# A minibinder against a GINS family protein

The starting design was a 63-residue minibinder that laid its third strand along a loop of the target, a DNA replication complex GINS family protein from Methanocorpusculaceae. All structures and outcomes here were computed with a structural model, so they are plausible predictions that no measurement has confirmed.

Target sequence: MPSKEEVWQALLAAFPEPDDADLYVPARYYSQMADALSALAKVYAEAFSDAAYRIRKEGISSAVYDLVEHFREVRKVRVEMVREDHPDVYAALVHLDARTAQKILGAGRLFWECADVEGEEALLDRAVITVKDLEDEIGEEYAAPYMVTRRTHDRFEVVPR

Starting design: SNEELAKKLLEAGEKQAKKLKEKGIEVEPSIRIKKGKPILVLTYHGIPFYFPTVEDVENIKVD

Predicted starting complex, target first:
């Protein structure tokens, strides 16, 4: 695998720095290269994610490498418990975020026809109350019973054995 | 300003609500202040959907 220096030298060879008295010219070059490299990093990250999930799903093994999954712990509010115990707090704080809303509202009637869930209950599976909003509303001590810590996938890593 | 942002958010929300209504999806747009800043709320089946920016609202693809 090439070092960072080798990659940088290859890039300079392929896309040489401009030699121009107008400082805007090299400034634009660096900006465009930064944007291109950022986009390329996303392409490689996506390709790695696809490969890692396939390795995990198909149980692929290697003589020289292991696939390690890293998790992070995320505090989440148990929305159903808040709804049962404190319906006024639930009503004040429950919501769906914009990304989820875009998927649900954009799909419209097709979403409901394809889902095996009805009405409000389908929405409740995706609804959230943020930890901060709950703590701000009823205080950290009283919010604690409604918290759960979930191990959520963070990233894969390929490591030598 | 917060008044100007709230107006832009509501205008965008009402535009999308009209498009959604043409597809049979009824939402109620409103403005809610969260942490001193306005957000657009589209309420659907009694559940609020939060949109902090005009871009978030406009990214609802109705087609």
């Amino acid at each position: 695998m090439p070092s960072k220096e080798e990659v940088w030298q290859a890039l300079l060879a392929a896309f040489p720095e401009p030699d121009d008295a107008d400082l805007y010219v090299p400034a634009r070059y660096y900006s465009q290269m930064a944007d291109a490299l950022s986009a390329l990093a996303k392409v490689y990250a996506e390709a790695f994610s696809d490969a890692a999930y396939r390795i995990r799903k198909e149980g692929i093994s290697s003589a020289v490498y292991d696939l390690v999954e890293h998790f992070r712990e995320v505090r989440k509010v148990r929305v159903e418990m808040v709804r049962e115990d404190h319906p006024d707090v639930y009503a004040a704080l429950v919501h769906l975020d914009a990304r989820t809303a875009q998927k649900i509202l954009g799909a419209g009637r097709l979403f409901w026809e394809c889902a095996d869930v009805e009405g409000e209950e389908a929405l409740l599976d995706r609804a959230v109350i943020t930890v901060k909003d709950l703590e701000d509303e009823i205080g950290e001590e009283y919010a604690a019973p409604y918290m759960v810590t979930r191990r959520t996938h963070d990233r894969f890593e390929v490591v030598p054995r | 300003s917060n008044e100007e942002l709230a107006k832009k958010l509501l205008e965008a929300g009402e535009k999308q609500a009209k498009k959604l209504k043409e597809k049979g999806i009824e939402v109620e747009p409103s403005i809610r202040i969260k942490k001193g800043k306005p957000i657009l709320v589209l309420t659907y089946h009694g559940i609020p959907f939060y949109f902090p920016t005009v871009e978030d609202v406009e990214n609802i693809k109705v087609d």

The binder's Pro48 and Tyr50 made backbone hydrogen bonds with the target's Leu96, and Tyr50 also with Ala98. Alongside them, binder residues Ile47 and Phe49 covered a hydrophobic target surface that included Leu96, Leu105 and Leu123. The binder's Tyr44 met the target's Trp112, and its Lys34 paired with the target's Asp133.

Every mutation was in the binder. Each variant was built on, and compared with, the best design so far, called the incumbent.

## The third strand and the Trp112 contact

Leu20Val + Ile47Met changed a first-helix leucine resting on target Leu105 and a third-strand isoleucine lying against target Leu96, Leu123 and Leu124. Predicted binding was greatly improved, and this variant became the incumbent. Val20 only grazed Leu105, while Met47 gave up Leu124 but added the target's Val94, His95, Glu120 and Ala127. The reach of the flexible methionine probably helped, although neither mutation was tested alone.

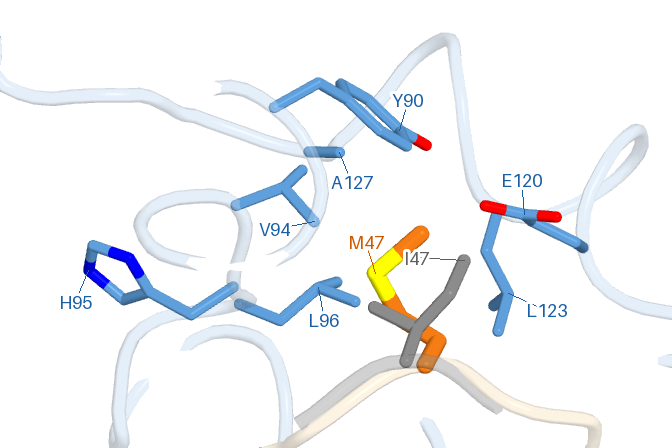
Ile47Met among target residues including Val94, Leu96 and Leu123, with the old side chain gray, the new one orange and the target's residues blue. Only one of the repeated predictions is pictured each time, with dashes for its possible hydrogen bonds; the description keeps to bonds found in a majority of the models.

Tyr44Lys + Met47Leu replaced that methionine and the second-strand tyrosine, which lay against target Trp112 and hydrogen-bonded to it. The variant scored far below the incumbent. It could not be placed reliably on the target, perhaps for lack of the aromatic ring, the methionine's reach, or both.

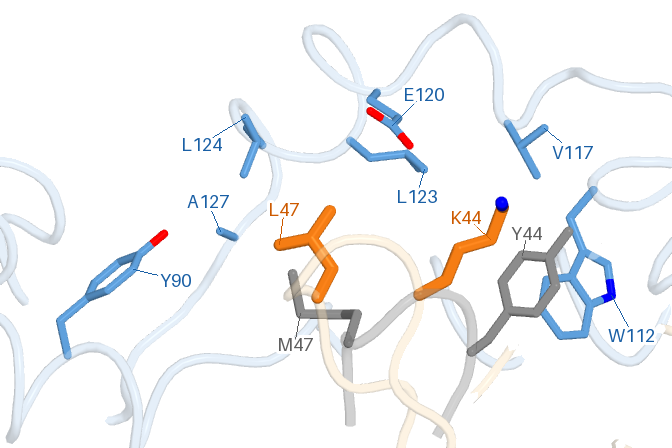
Tyr44Lys + Met47Leu near target Trp112, Glu120 and Leu123.

Arg32Leu + Tyr44Met altered a first-strand arginine that brushed target Ala92, along with the tyrosine on Trp112. The predicted effect was strongly negative. No dependable pose emerged, which may mean that a hydrophobic chain cannot stand in for tyrosine's ring and hydroxyl.

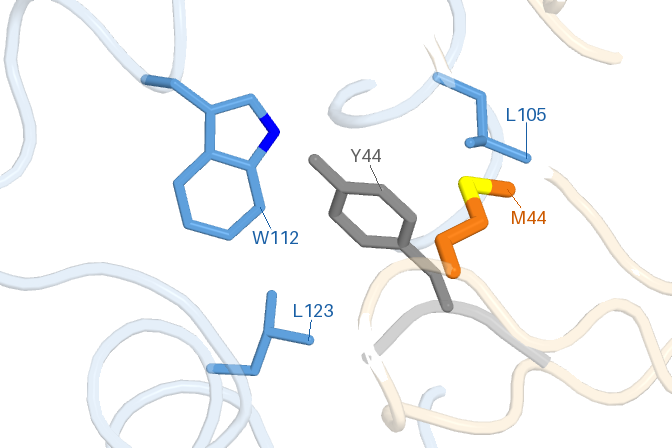
Tyr44Met, overlaid on the incumbent's pose, with target Leu105, Trp112 and Leu123.

Met47Glu + Tyr50Ile changed the methionine beside target Leu96 and Leu123 and the backbone-paired tyrosine leaning on target His95. This variant came out far behind in the prediction, and its position was uncertain. A charge among leucines would be costly to bury, though losing the tyrosine may also have mattered.

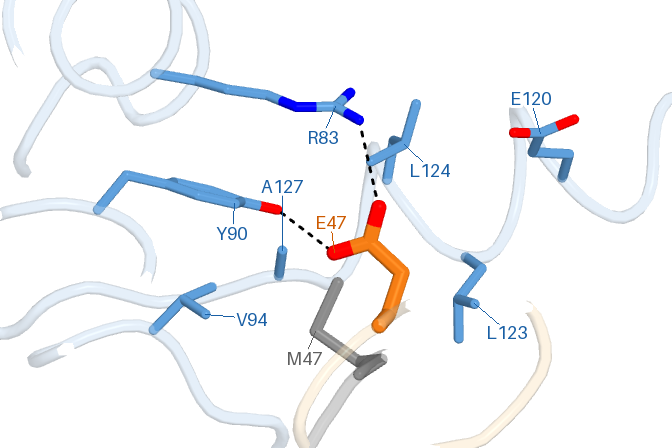
Met47Glu with target Val94, Glu120 and Leu123.

## The flanks at Asp133, Leu105 and Ala98

Lys34Phe + Lys61Gly replaced the first-strand lysine salt-bridged to target Asp133 and a loop lysine at the fringe of target Gly106. Predicted affinity decreased. Phe34 rested against Asp133, and new contacts included a backbone hydrogen bond from Gly61 to target Gln102. These apparently did not make up for the lost charge pair or glycine's added flexibility.

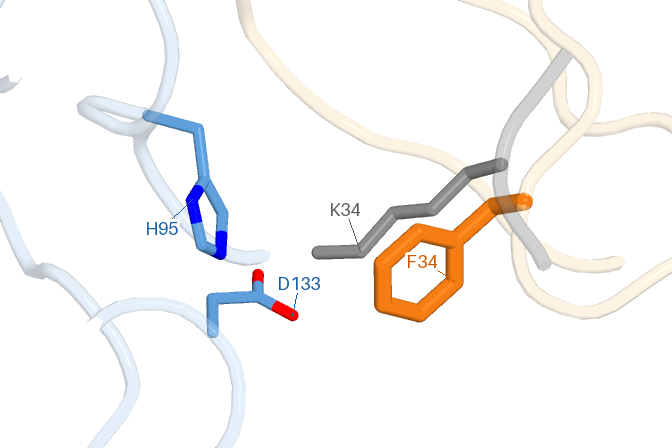
Lys34Phe beside target His95 and Asp133.

Val20Tyr + Lys34Asn changed the valine grazing target Leu105 and the same salt-bridging lysine. Predicted binding was sharply reduced. With no trustworthy pose, crowding by the tyrosine and loss of the positive charge both remained possible causes.

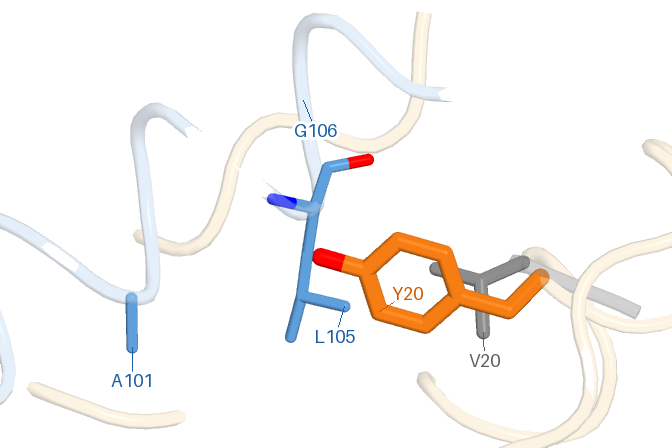
Val20Tyr, overlaid on the incumbent's pose, with target Ala101, Leu105 and Gly106.

In Pro48Gln + Asp56Trp, the original proline touched target His95 and bonded to the Leu96 backbone, while the second-helix aspartate met target Ala98 and Gln102. The variant scored far below the incumbent and had no well-defined placement. Proline may have held the strand in shape, or tryptophan may have been too bulky.

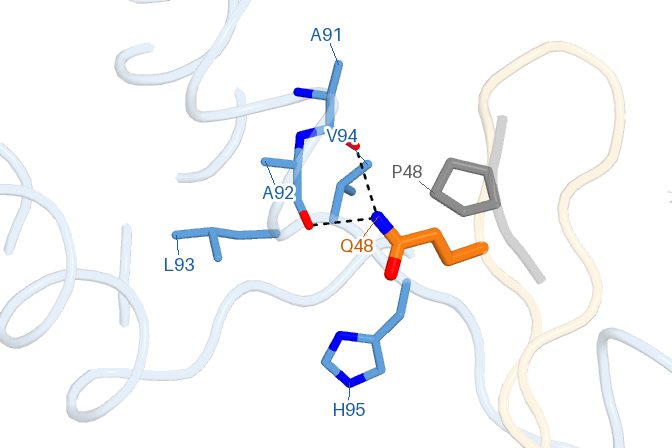
Pro48Gln beside the target stretch from Ala91 to His95.

Val27Ser + Leu42Phe changed a loop valine and a second-strand leucine, both in marginal contact with target Leu105. The predicted effect was negative. Ser27 had no stable partner, but binder Phe42 and Phe51 settled against Leu105, and binder His45 gained contacts with target Trp112 and Glu120. The contacts did not explain the decline.

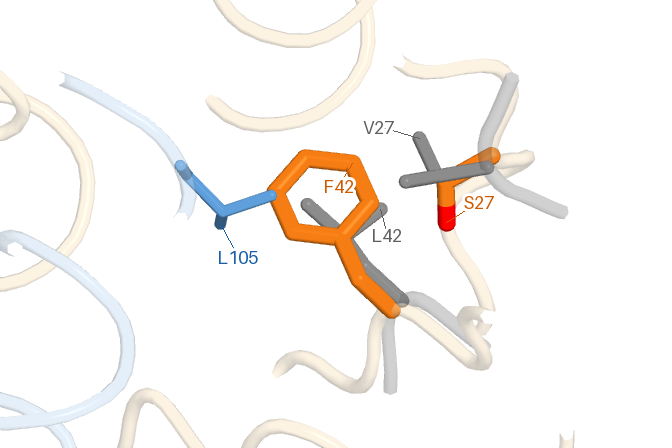
Val27Ser + Leu42Phe around target Leu105.

## The hydrophobic surface from Leu96 to Leu123

Tyr44Leu + His45Asn replaced the tyrosine on target Trp112 and the adjacent loop histidine on target Gly119. Predicted affinity decreased steeply, and the model found no convincing arrangement. Variants with lysine, methionine and leucine at position 44 had all fared alike, suggesting a need for the tyrosine, although each carried another mutation.

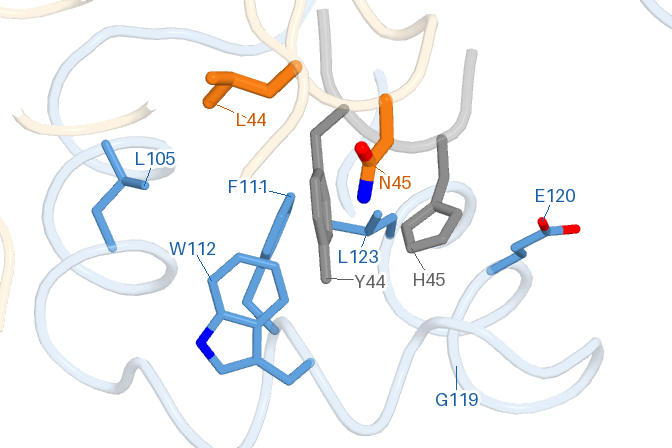
Tyr44Leu + His45Asn with target Trp112, Gly119 and Glu120.

Met47Ile + Ile60Ala returned the broadly contacting methionine to isoleucine and shortened a loop residue lying on target Leu105. The pair came out far behind in the prediction. No reliable pose was obtained, plausibly because hydrophobic coverage shrank at both sites.

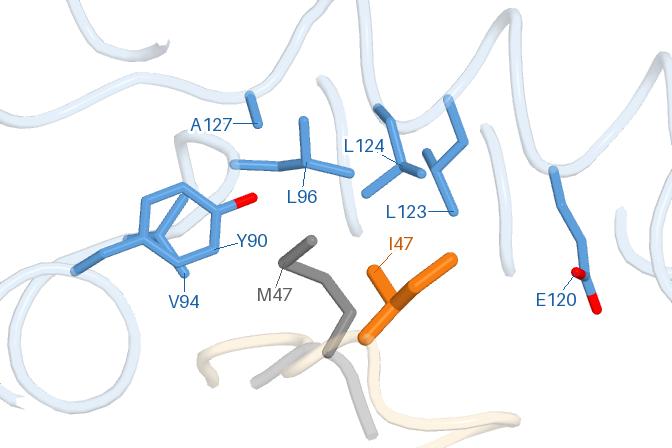
Met47Ile among target Val94, Leu96, Leu123 and Leu124.

Ile25Thr + Phe51Tyr put hydroxyl groups at a loop position touching target Gly108 and a third-strand position covering target Ala98 and Ala101. Predicted binding was much reduced. Both new side chains only skimmed the target and, despite gains elsewhere, binder Tyr50 lost its backbone bond to target Leu96. The added polarity may have unsettled the strand.

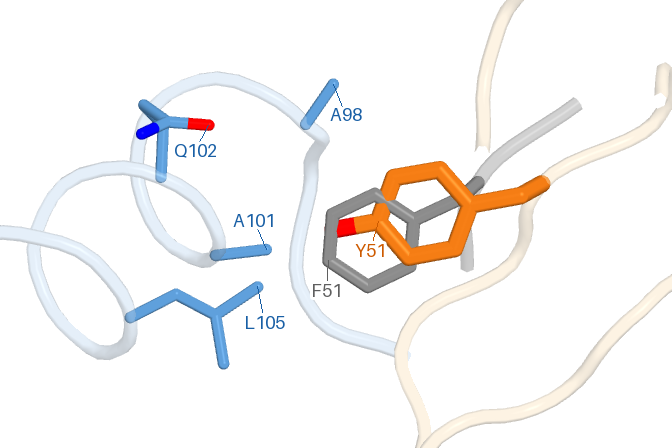
Phe51Tyr with target Ala98, Ala101, Gln102 and Leu105.

Val20Leu + Phe49Met changed the valine just reaching target Leu105 and the third-strand ring that covered target Leu96, Ala101, Ile104, Leu105 and Leu123. This variant scored above the incumbent and replaced it. The restored Leu20 sat against Leu105 again. Met49 kept Leu96, Ala101 and Leu105, while binder Tyr44 gained Ile104 and Leu105 and binder His45 gained target Trp112. The longer leucine, a more adaptable residue at 49, or both may have improved the fit.

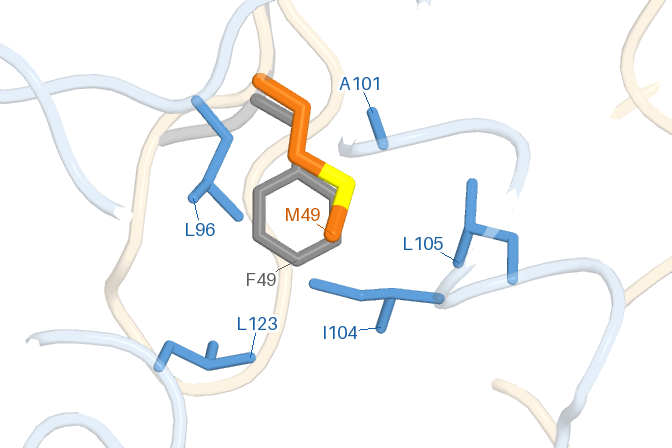
Phe49Met with target Leu96, Ala101, Ile104, Leu105 and Leu123.

## The polar rim and the central strand

Met47Arg + Asp56His altered the new incumbent's methionine beside target Leu96 and Leu123 and its aspartate at target Ala98 and Gln102. The predicted effect was strongly negative, with no credible pose. Arginine is long, but its charge probably suited the largely nonpolar site poorly; the histidine may have contributed.

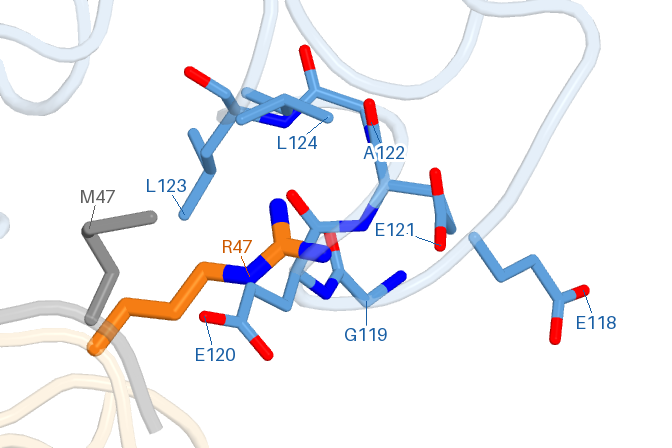
Met47Arg, overlaid on the incumbent's pose, with target residues Glu118 to Leu124.

Lys35Arg + Asp63Glu changed a loop lysine that lay against target Lys132 and salt-bridged to Asp133, plus the terminal aspartate brushing target Gly106. Predicted binding was essentially unchanged, so the incumbent stayed. Arg35 added a salt bridge to target Asp136, and Glu63 made no lasting contact. Charge pairs often add little where water competes for them, which may have applied here.

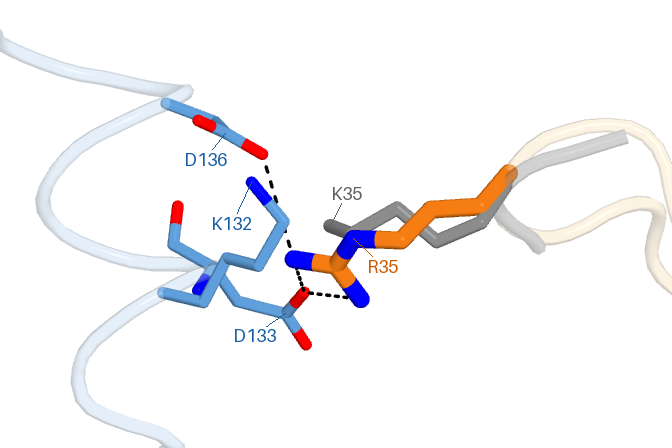
Lys35Arg with target Lys132, Asp133 and Asp136.

Met49Leu + Asp56Met replaced the methionine on target Leu96, Ala101 and Leu105 and the aspartate at target Ala98 and Gln102. The variant scored about level with the incumbent and was not kept. Leu49 retained the same partners. Met56 lost the Gln102 hydrogen bond while binder Lys61 gained one, and binder Leu20 and Ile60 slipped off Leu105. Gains and losses may have balanced.

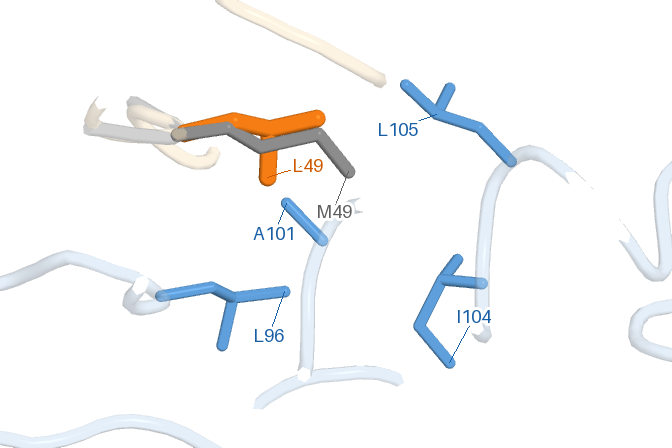
Met49Leu with target Leu96, Ala101, Ile104 and Leu105.

Arg32Met + Pro52Ala changed the arginine at the edge of target Ala92 and a loop proline that scarcely reached target Ala98. Predicted affinity hardly moved, and the incumbent was retained. Neither new residue held a steady contact, consistent with both positions being peripheral.

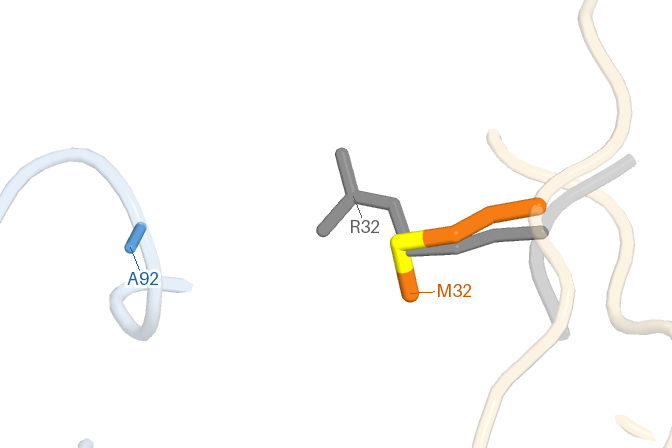
Arg32Met near target Ala92.

Met47Ser + Met49Leu replaced both third-strand methionines, which shared target Leu96 as a partner. The variant came out far behind in the prediction and could not be positioned with confidence. Because Leu49 had been tolerated in another pairing, the small, polar Ser47 was the likelier cause.

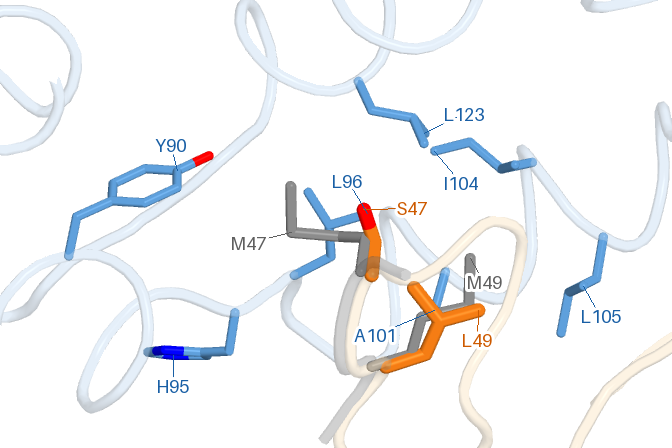
Met47Ser + Met49Leu with target His95, Leu96, Leu105 and Leu123.

## The whole interface

The best design was the Val20Leu + Phe49Met variant, which scored far above the start and had a confidently predicted interface. With Leu20 restored, its net change was Ile47Met + Phe49Met.

Final design: SNEELAKKLLEAGEKQAKKLKEKGIEVEPSIRIKKGKPILVLTYHGMPMYFPTVEDVENIKVD

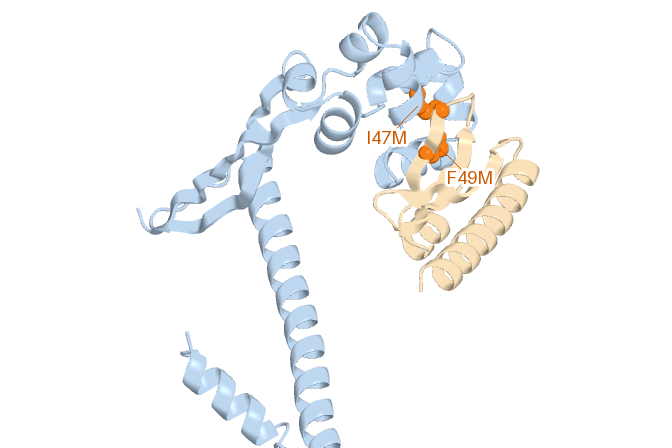
The final complex, with the target pale blue, the binder pale orange and the side chains that differ from the start as orange spheres.

Mutations always came in pairs, so preferences at single positions are inferences. The predictions favored a binder strand paired through Pro48 and Tyr50 with the backbone of target Leu96 and Ala98. They favored a long, unbranched, nonpolar methionine at binder position 47, a hydrophobic residue such as methionine or leucine at 49, and tyrosine at 44 against target Trp112. Around these, the best design kept Phe51 on target Ala98 and Ala101, Leu20 and Ile60 on target Leu105, and a positive Lys34 opposite target Asp133.

The substitutions tried at binder positions 35, 52 and 63 appeared to make little difference. The predictions disfavored variants with charged, small or branched residues at 47, nonaromatic residues at 44, no charge at 34, or added polarity at 25 and 51 together.